The target is a CUB domain of human procollagen C-endopeptidase enhancer 2. The site is a face of beta strands and neighbouring loops, where hydrophobic side chains lie beside charged ones.

Target sequence: CGGILTGESGFIGSEGFPGVYPPNSKCTWKITVPEGKVVVLNFRFIDLESDNLCRYDFVDVYNGHANGQRIGRFCGTFRPGALVSSGNKMMVQMISDANTAGNGFMAMFSAA

The starting binder, a nanobody of 125 residues: DVQLVESGGGLVQAGGSLRLSCAASGFTRSLLMDYWGRQAPGKGREWVSGIFSIDGGKAYASSVKGRFTISRDNAKNTLYLQMNNLKPEDTALYYCAKFTYTRDSNGRRKYKTYWGQGTQVTVSS

Here is the predicted structure of the unmutated complex.
Amino acid sequence: CGGILTGESGFIGSEGFPGVYPPNSKCTWKITVPEGKVVVLNFRFIDLESDNLCRYDFVDVYNGHANGQRIGRFCGTFRPGALVSSGNKMMVQMISDANTAGNGFMAMFSAA
Amino acid sequence: DVQLVESGGGLVQAGGSLRLSCAASGFTRSLLMDYWGRQAPGKGREWVSGIFSIDGGKAYASSVKGRFTISRDNAKNTLYLQMNNLKPEDTALYYCAKFTYTRDSNGRRKYKTYWGQGTQVTVSS
Repeated sequence: CGGILTGESGFIGSEGFPGVYPPNSKCTWKITVPEGKVVVLNFRFIDLESDNLCRYDFVDVYNGHANGQRIGRFCGTFRPGALVSSGNKMMVQMISDANTAGNGFMAMFSAA
Repeated sequence: DVQLVESGGGLVQAGGSLRLSCAASGFTRSLLMDYWGRQAPGKGREWVSGIFSIDGGKAYASSVKGRFTISRDNAKNTLYLQMNNLKPEDTALYYCAKFTYTRDSNGRRKYKTYWGQGTQVTVSS
């Protein structure tokens, strides 16, 4: 799961989408768009069973590929608005615990 | 009731092309994604390509990107998969699917995926 993605656009998504994602997993996507541009990430679907604080199953989005600031943490079924990195790199991580119930997620990225 | 009927499969030599069609009828649920999957003998199901309803965005599995093209004719309620430069590894039962939802009385989404019976594609070397 996870991957390294380079280019003007592309997509990422949970294993088995649309369908129940693997339990007890950590998947990391590292996105790079051309220099001089920023990554714009738009969720097309999200359904990650968790609580109001997104403590169990969630997707984290970060600036850069390492040690960057977290742009946000997302779970549940509410699709967030566009997420914009500060530079040409973005990292997305999906965490799941032992109990999964949901259809996963899919997001598309583009350079702006 | 939703009914999905695939057609256009068959036997083709490597390097050849096929166009698959998926006619849909009885659809009353909200659509999230139209997609194609495949299942090769002795293998699990593989997601191939999809179109998202929210913006018409298209996605392709890495194994088919650049060779396959997904499209949809909304007037005919038909999903297509143009398969070019076919390889023996593409041999599989190809099925279309619709990832859908309704809302219950509390406004919560209830998801369901519908799939057809599939159409066989066999690519000889």

All the structures and binding outcomes here are computed, and none is measured. Numbering runs sequentially along each chain, without an antibody scheme.

At the start, the binder's CDR1 loop lies against target Phe17, Pro18 and Phe45. CDR2 meets target Phe11, Arg44 and Met106, while CDR3 covers target Pro18, Phe45 and Asn103. The binder's framework residue Trp47 rests on target Phe11. Every mutation is in the binder, and the residues it touches are the target's. The parent sequence is the best design so far.

Isoleucine 54, in CDR2, only grazes target Arg44 and Arg79. Weaker or stronger: the binder with isoleucine 54 to tyrosine?

Prediction: Stronger, and this mutant becomes the parent sequence. Tyr54 lies against both arginines and hydrogen-bonds to the side chain and backbone of Arg44, though binder Ala59 leaves target Phe11. A long ring with a polar tip probably suits arginines, which offer both flat surfaces and hydrogen bond donors.

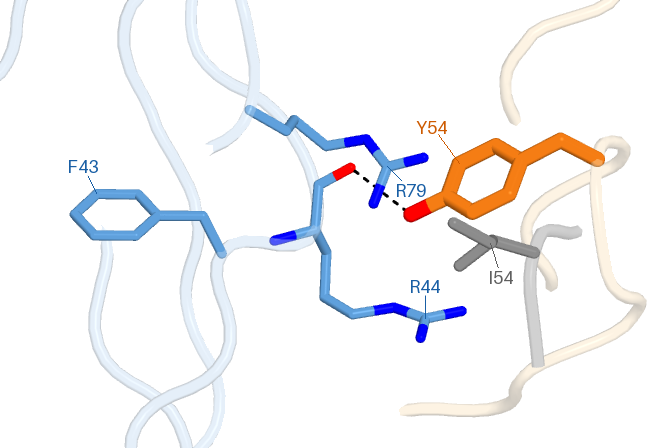
Isoleucine 54 to tyrosine, with the old side chain gray, the new one orange, and target Phe43, Arg44 and Arg79 blue. Dashes in these pictures mark polar contacts in a single prediction; only those that persist from model to model count as bonds in the text.

Now take arginine 29 to glutamate, glycine 57 to leucine, phenylalanine 99 to leucine and serine 105 to tyrosine. Phe99 in CDR3 touches target Pro18, Phe45 and Asn103, Gly57 brushes Arg44, and the other two have no lasting contact. After these mutations, does binding go down?

Prediction: Yes, it goes down. Leu99 loses Asn103, Leu57 reaches Phe11 and Arg44, and binder Tyr54 loses its bond to the target backbone. Either loss might matter, but four simultaneous mutations leave the cause open.

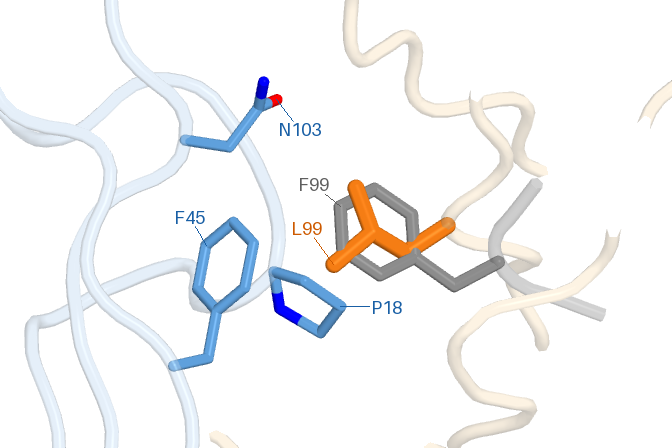
Phenylalanine 99 to leucine, beside target Pro18, Phe45 and Asn103.

The next mutant combines phenylalanine 52 to tryptophan, tyrosine 54 to glutamate, alanine 59 to phenylalanine and phenylalanine 99 to serine. In CDR2, Phe52 touches target Arg44 and Met106, and Ala59 touches Met108; Tyr54 and Phe99 sit as before. Do these mutations leave affinity intact?

Prediction: No, affinity drops. The binder shifts, Trp52 and Phe59 find extra hydrophobic contacts, and Glu54 forms salt bridges with both arginines. However, Ser99 keeps only Pro18, which binder Met33 and Tyr35 both release. The gains apparently cannot repay the lost packing.

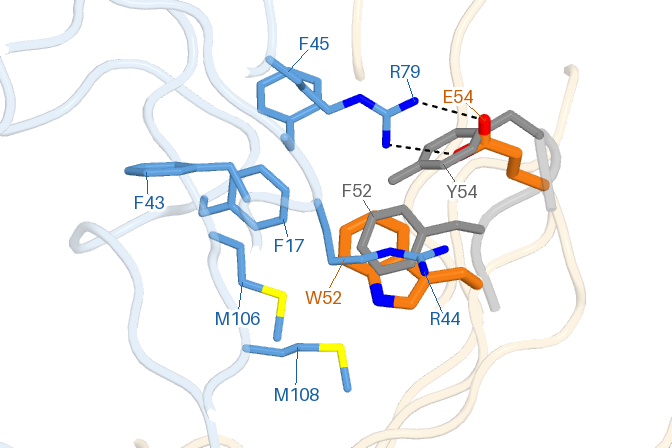
Phenylalanine 52 to tryptophan and tyrosine 54 to glutamate, near target Phe17, Arg44, Arg79 and Met106.

Tyrosine 111, in CDR3, rests against target Phe45, Asp47 and Asn103. True or false: with tyrosine 111 to arginine, the binder no longer binds as well as the parent sequence?

Prediction: True, it binds far less well. No reliable pose emerges, so there are no new contacts to inspect. A flexible, charged chain may be a poor substitute for a ring against Phe45.

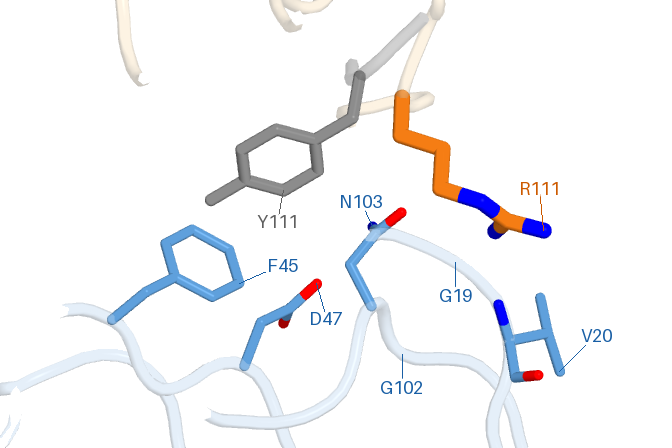
Tyrosine 111 to arginine, overlaid on the parent's pose near target Phe45, Asp47 and Asn103.

Binder Phe99 and Tyr111 share target Phe45 and Asn103. Weaker or stronger: the binder with both phenylalanine 99 to leucine and tyrosine 111 to arginine?

Prediction: Weaker. Arg111 forms a salt bridge with Asp47 but gives up Phe45 and Asn103, which Leu99 still touches. The drop is smaller than with arginine alone, suggesting that leucine helps accommodate a change at 111.

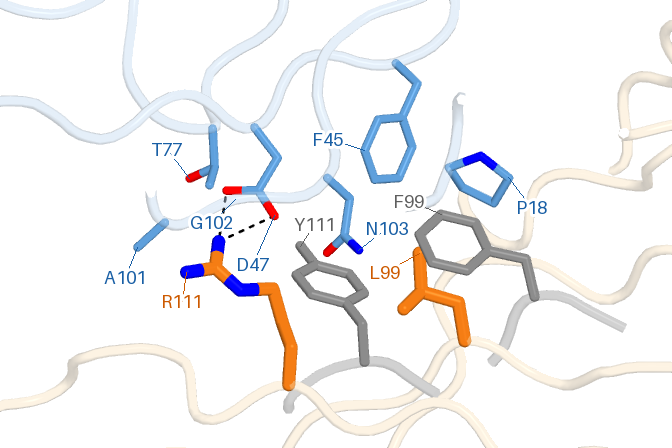
Tyrosine 111 to arginine and phenylalanine 99 to leucine, near target Pro18, Phe45, Asp47 and Asn103.

Asparagine 106, in CDR3, has no lasting contact with the target. After the mutation of asparagine 106 to leucine, does binding fall?

Prediction: No, it stays about level, and the parent sequence is kept. Leu106 finds no partner either, which probably explains the indifference. Binder Tyr54 loses its packing against target Arg44 at no evident cost.

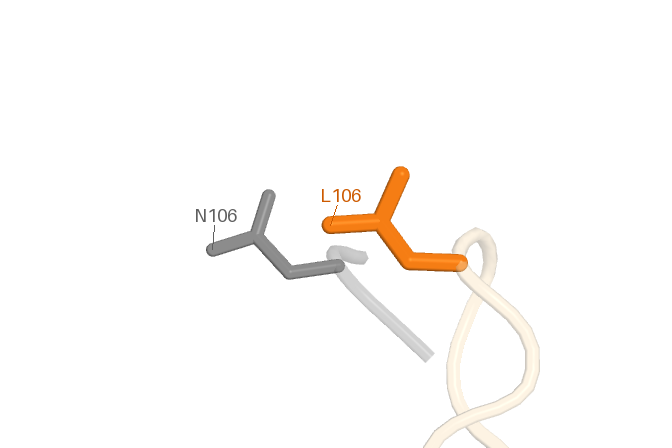
Asparagine 106 to leucine, with no target residue near enough to draw.

Back in CDR2, Tyr54 hydrogen-bonds to target Arg44, and Asp55 forms a salt bridge with it. Does tyrosine 54 to phenylalanine, together with aspartate 55 to tyrosine, leave affinity intact?

Prediction: No, affinity drops sharply, and the binder cannot be placed with confidence. The pair removes a hydroxyl and a negative charge, so Arg44 is plausibly deprived of two polar partners at once.

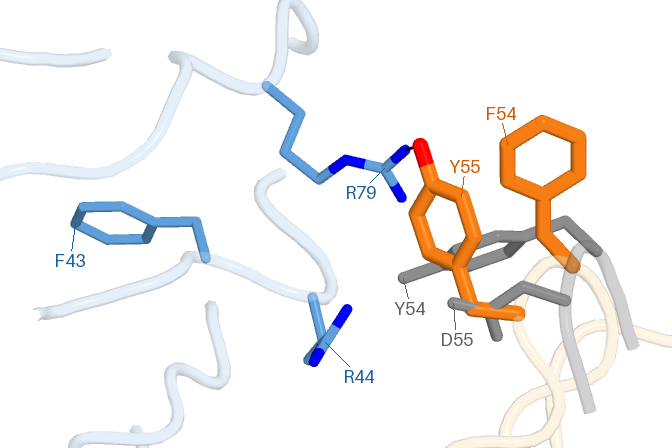
Tyrosine 54 to phenylalanine and aspartate 55 to tyrosine, beside target Phe43, Arg44 and Arg79.

Consider leucine 32 to valine, asparagine 106 to leucine, lysine 110 to arginine and threonine 113 to asparagine. Leu32 in CDR1 touches target Phe45; in CDR3, Thr113 skims Pro18 and the other two lack steady partners. True or false: this mutant binds less well than the parent sequence?

Prediction: False; it binds better, and all four mutations are carried forward. Val32 keeps Phe45, Leu106 and Arg110 remain unengaged, and Asn113 hydrogen-bonds to the backbone of Pro18. That bond, within reach of the longer amide side chain, is a plausible cause, though this mutant does not isolate it.

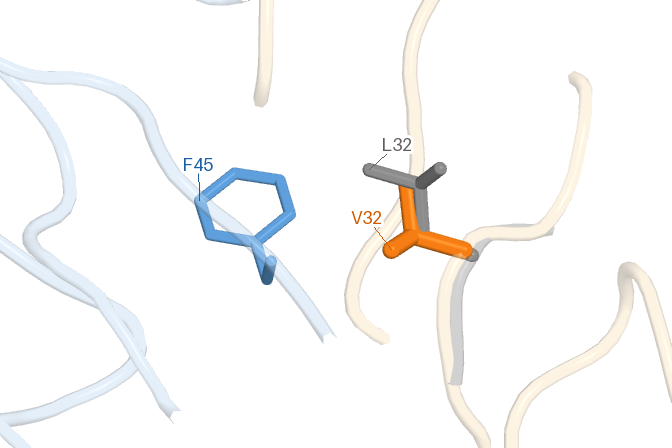
Leucine 32 to valine, beside target Phe45.

Arg29 in CDR1 has no steady partner, while Tyr111 still touches target Phe45, Asp47 and Asn103. Weaker or stronger: the binder with arginine 29 to glutamate and tyrosine 111 to histidine?

Prediction: Neither, so the parent sequence stands. Glu29 stays unengaged, and His111 loses Asp47 but keeps Phe45 and Asn103, adding a hydrogen bond to the latter. The smaller polar ring seems a fair exchange for tyrosine.

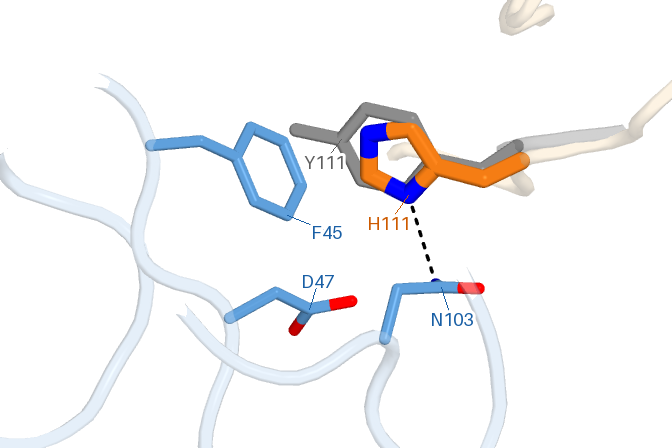
Tyrosine 111 to histidine, beside target Phe45, Asp47 and Asn103.

Met33 in CDR1 lies against target Phe17 and Pro18, while binder Phe52, Tyr54 and Asp55 surround target Arg44. After methionine 33 to tryptophan, phenylalanine 52 to aspartate, tyrosine 54 to glutamine and aspartate 55 to serine, does binding go down?

Prediction: Yes, a long way. Trp33 trades Pro18 for Met106. Asp52 forms a salt bridge and Ser55 a hydrogen bond with Arg44, and Gln54 bonds to Arg79. Polar links remain, but the aromatic packing around the arginines is gone, which may account for part of the loss.

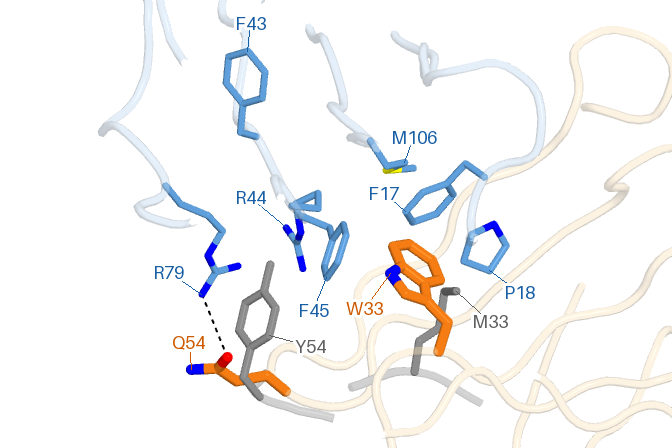
Methionine 33 to tryptophan and tyrosine 54 to glutamine, near target Phe17, Pro18, Arg44, Arg79 and Met106.

In CDR3, Phe99 reaches target Pro18, Tyr111 reaches Asp47, and both touch Phe45 and Asn103. Does phenylalanine 99 to leucine, with tyrosine 111 to histidine, leave affinity unchanged?

Prediction: No, affinity actually increases, and both mutations join the parent sequence. Leu99 keeps only Phe45. His111 touches Phe45, Asp47 and Thr77 and hydrogen-bonds to Asp47. Binder Arg109 also gains target Thr77, and binder Trp47 gains target Phe17. Neither mutation brought a gain in its earlier combinations, so the two may cooperate, with leucine letting histidine settle toward Asp47.

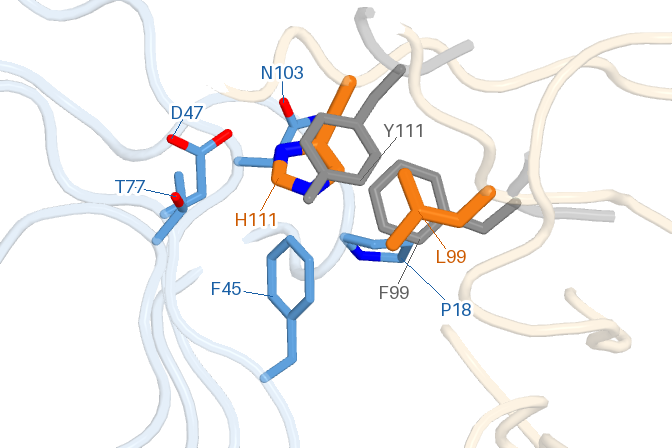
Tyrosine 111 to histidine and phenylalanine 99 to leucine, near target Pro18, Phe45, Asp47, Thr77 and Asn103.

Binder Met33 still sits against target Phe17 and Pro18. True or false: with methionine 33 to tyrosine, the binder falls short of the parent sequence?

Prediction: True, it binds much less well. Tyr33 touches the same two residues, while binder Phe52 replaces Trp47 on target Phe17. These contacts do not explain so large a loss; perhaps flexible methionine fits where a rigid ring is awkward.

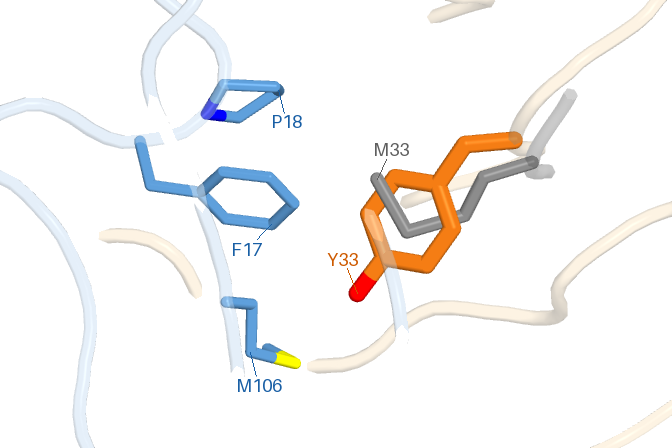
Methionine 33 to tyrosine, beside target Phe17, Pro18 and Met106.

Binder Tyr54 lies against target Arg44 and Arg79, and Asp55 pairs with the charge of Arg44. After tyrosine 54 to aspartate and aspartate 55 to glutamate, does binding decline?

Prediction: Yes, steeply. Asp54 forms salt bridges with both arginines, and its backbone hydrogen-bonds to Arg44, but the ring's packing disappears and Glu55 has no lasting partner. Matching charge is apparently not enough without suitable shape and reach.

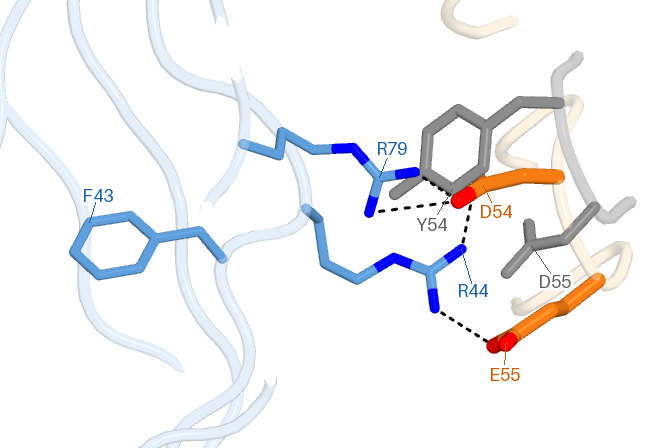
Tyrosine 54 to aspartate and aspartate 55 to glutamate, beside target Phe43, Arg44 and Arg79.

Binder Val32 and Leu99 touch target Phe45, Met33 covers Phe17 and Pro18, and Asp55 pairs with Arg44. Weaker or stronger: the binder with valine 32 to leucine, methionine 33 to asparagine, aspartate 55 to glutamine and leucine 99 to isoleucine?

Prediction: Far weaker, with no trustworthy pose. Losing both a hydrophobic side chain at 33 and the charge at 55 could be responsible, but the four effects cannot be separated.

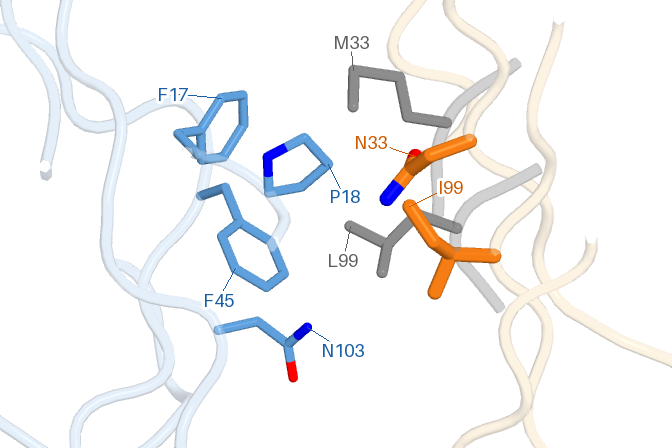
Leucine 99 to isoleucine and methionine 33 to asparagine, overlaid on the parent's pose near target Phe17, Pro18, Phe45 and Asn103.

Binder Tyr54 hydrogen-bonds to target Arg44, and Leu99 rests on Phe45. Do tyrosine 54 to phenylalanine and leucine 99 to lysine leave affinity intact?

Prediction: No, affinity drops greatly. Phe54 still lies against both arginines but makes no hydrogen bonds. Lys99 keeps Phe45 and bonds to Asn103 and the Pro18 backbone, while binder Asn113 loses its own bond there. The missing hydroxyl, a charge in hydrophobic surroundings, or both may be to blame.

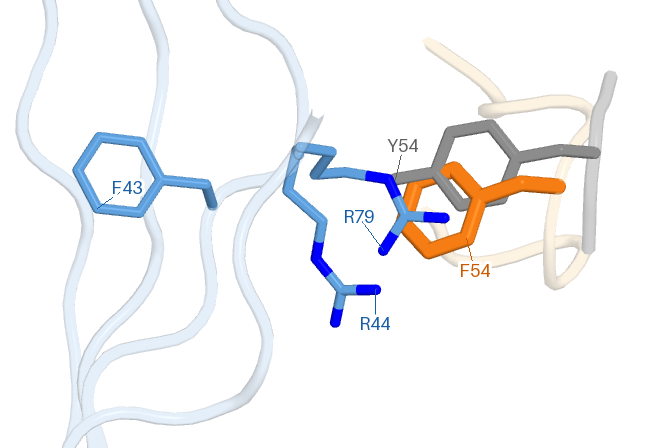
Tyrosine 54 to phenylalanine, beside target Phe43, Arg44 and Arg79.

Binder Asn113 hydrogen-bonds to the backbone of target Pro18. True or false: with asparagine 113 to phenylalanine, the binder no longer matches the parent sequence?

Prediction: True, it binds less well. Phe113 settles against Pro18 and Asn103, but its ring cannot supply that hydrogen bond. This supports the idea that the bond is worth more here than added bulk.

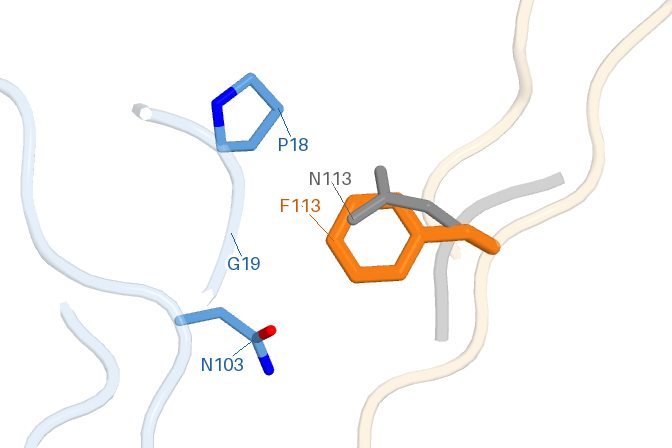
Asparagine 113 to phenylalanine, beside target Pro18, Gly19 and Asn103.

The best design is the parent sequence as it now stands, predicted to bind far better than the start and modelled with a confident interface. Its new residues are Val32, Tyr54, Leu99, Leu106, Arg110, His111 and Asn113.

Final sequence: DVQLVESGGGLVQAGGSLRLSCAASGFTRSLVMDYWGRQAPGKGREWVSGIFSYDGGKAYASSVKGRFTISRDNAKNTLYLQMNNLKPEDTALYYCAKLTYTRDSLGRRRHKNYWGQGTQVTVSS

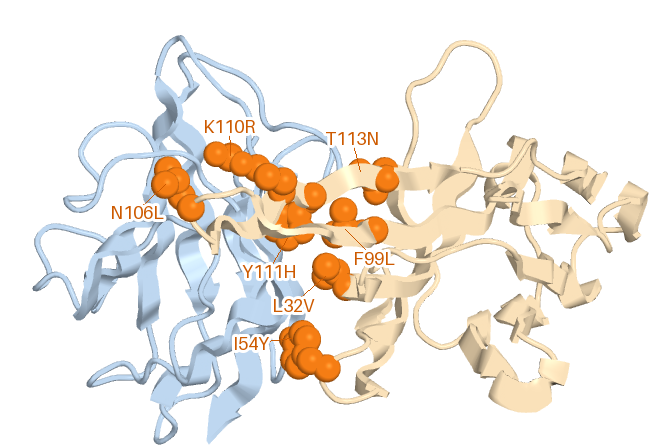
The whole final complex, with the target pale blue, the binder pale orange, and side chains that differ from the start as orange spheres.

So what does this target want from a binder? Around target Arg44 and Arg79, the predictions favor packing combined with polar bonds: binder Phe52, a hydroxyl-bearing ring at 54 and a short acid at 55. At target Phe45, they favor compact hydrophobic side chains at binder positions 32 and 99 and a ring at 111, best of all histidine paired with Leu99 and bonding to target Asp47. Along target Phe17 and Pro18, they favor the binder's flexible Met33, supported by Tyr35 and Trp47, and an amide at 113 that reaches the target backbone.

They disfavor tyrosine at 33, arginine at 111 and phenylalanine at 113. Mutants that replace Tyr54 or Asp55, or put serine or lysine at 99, also fare poorly, though always alongside other mutations. Above all, they warn against trading a well-seated ring for a salt bridge.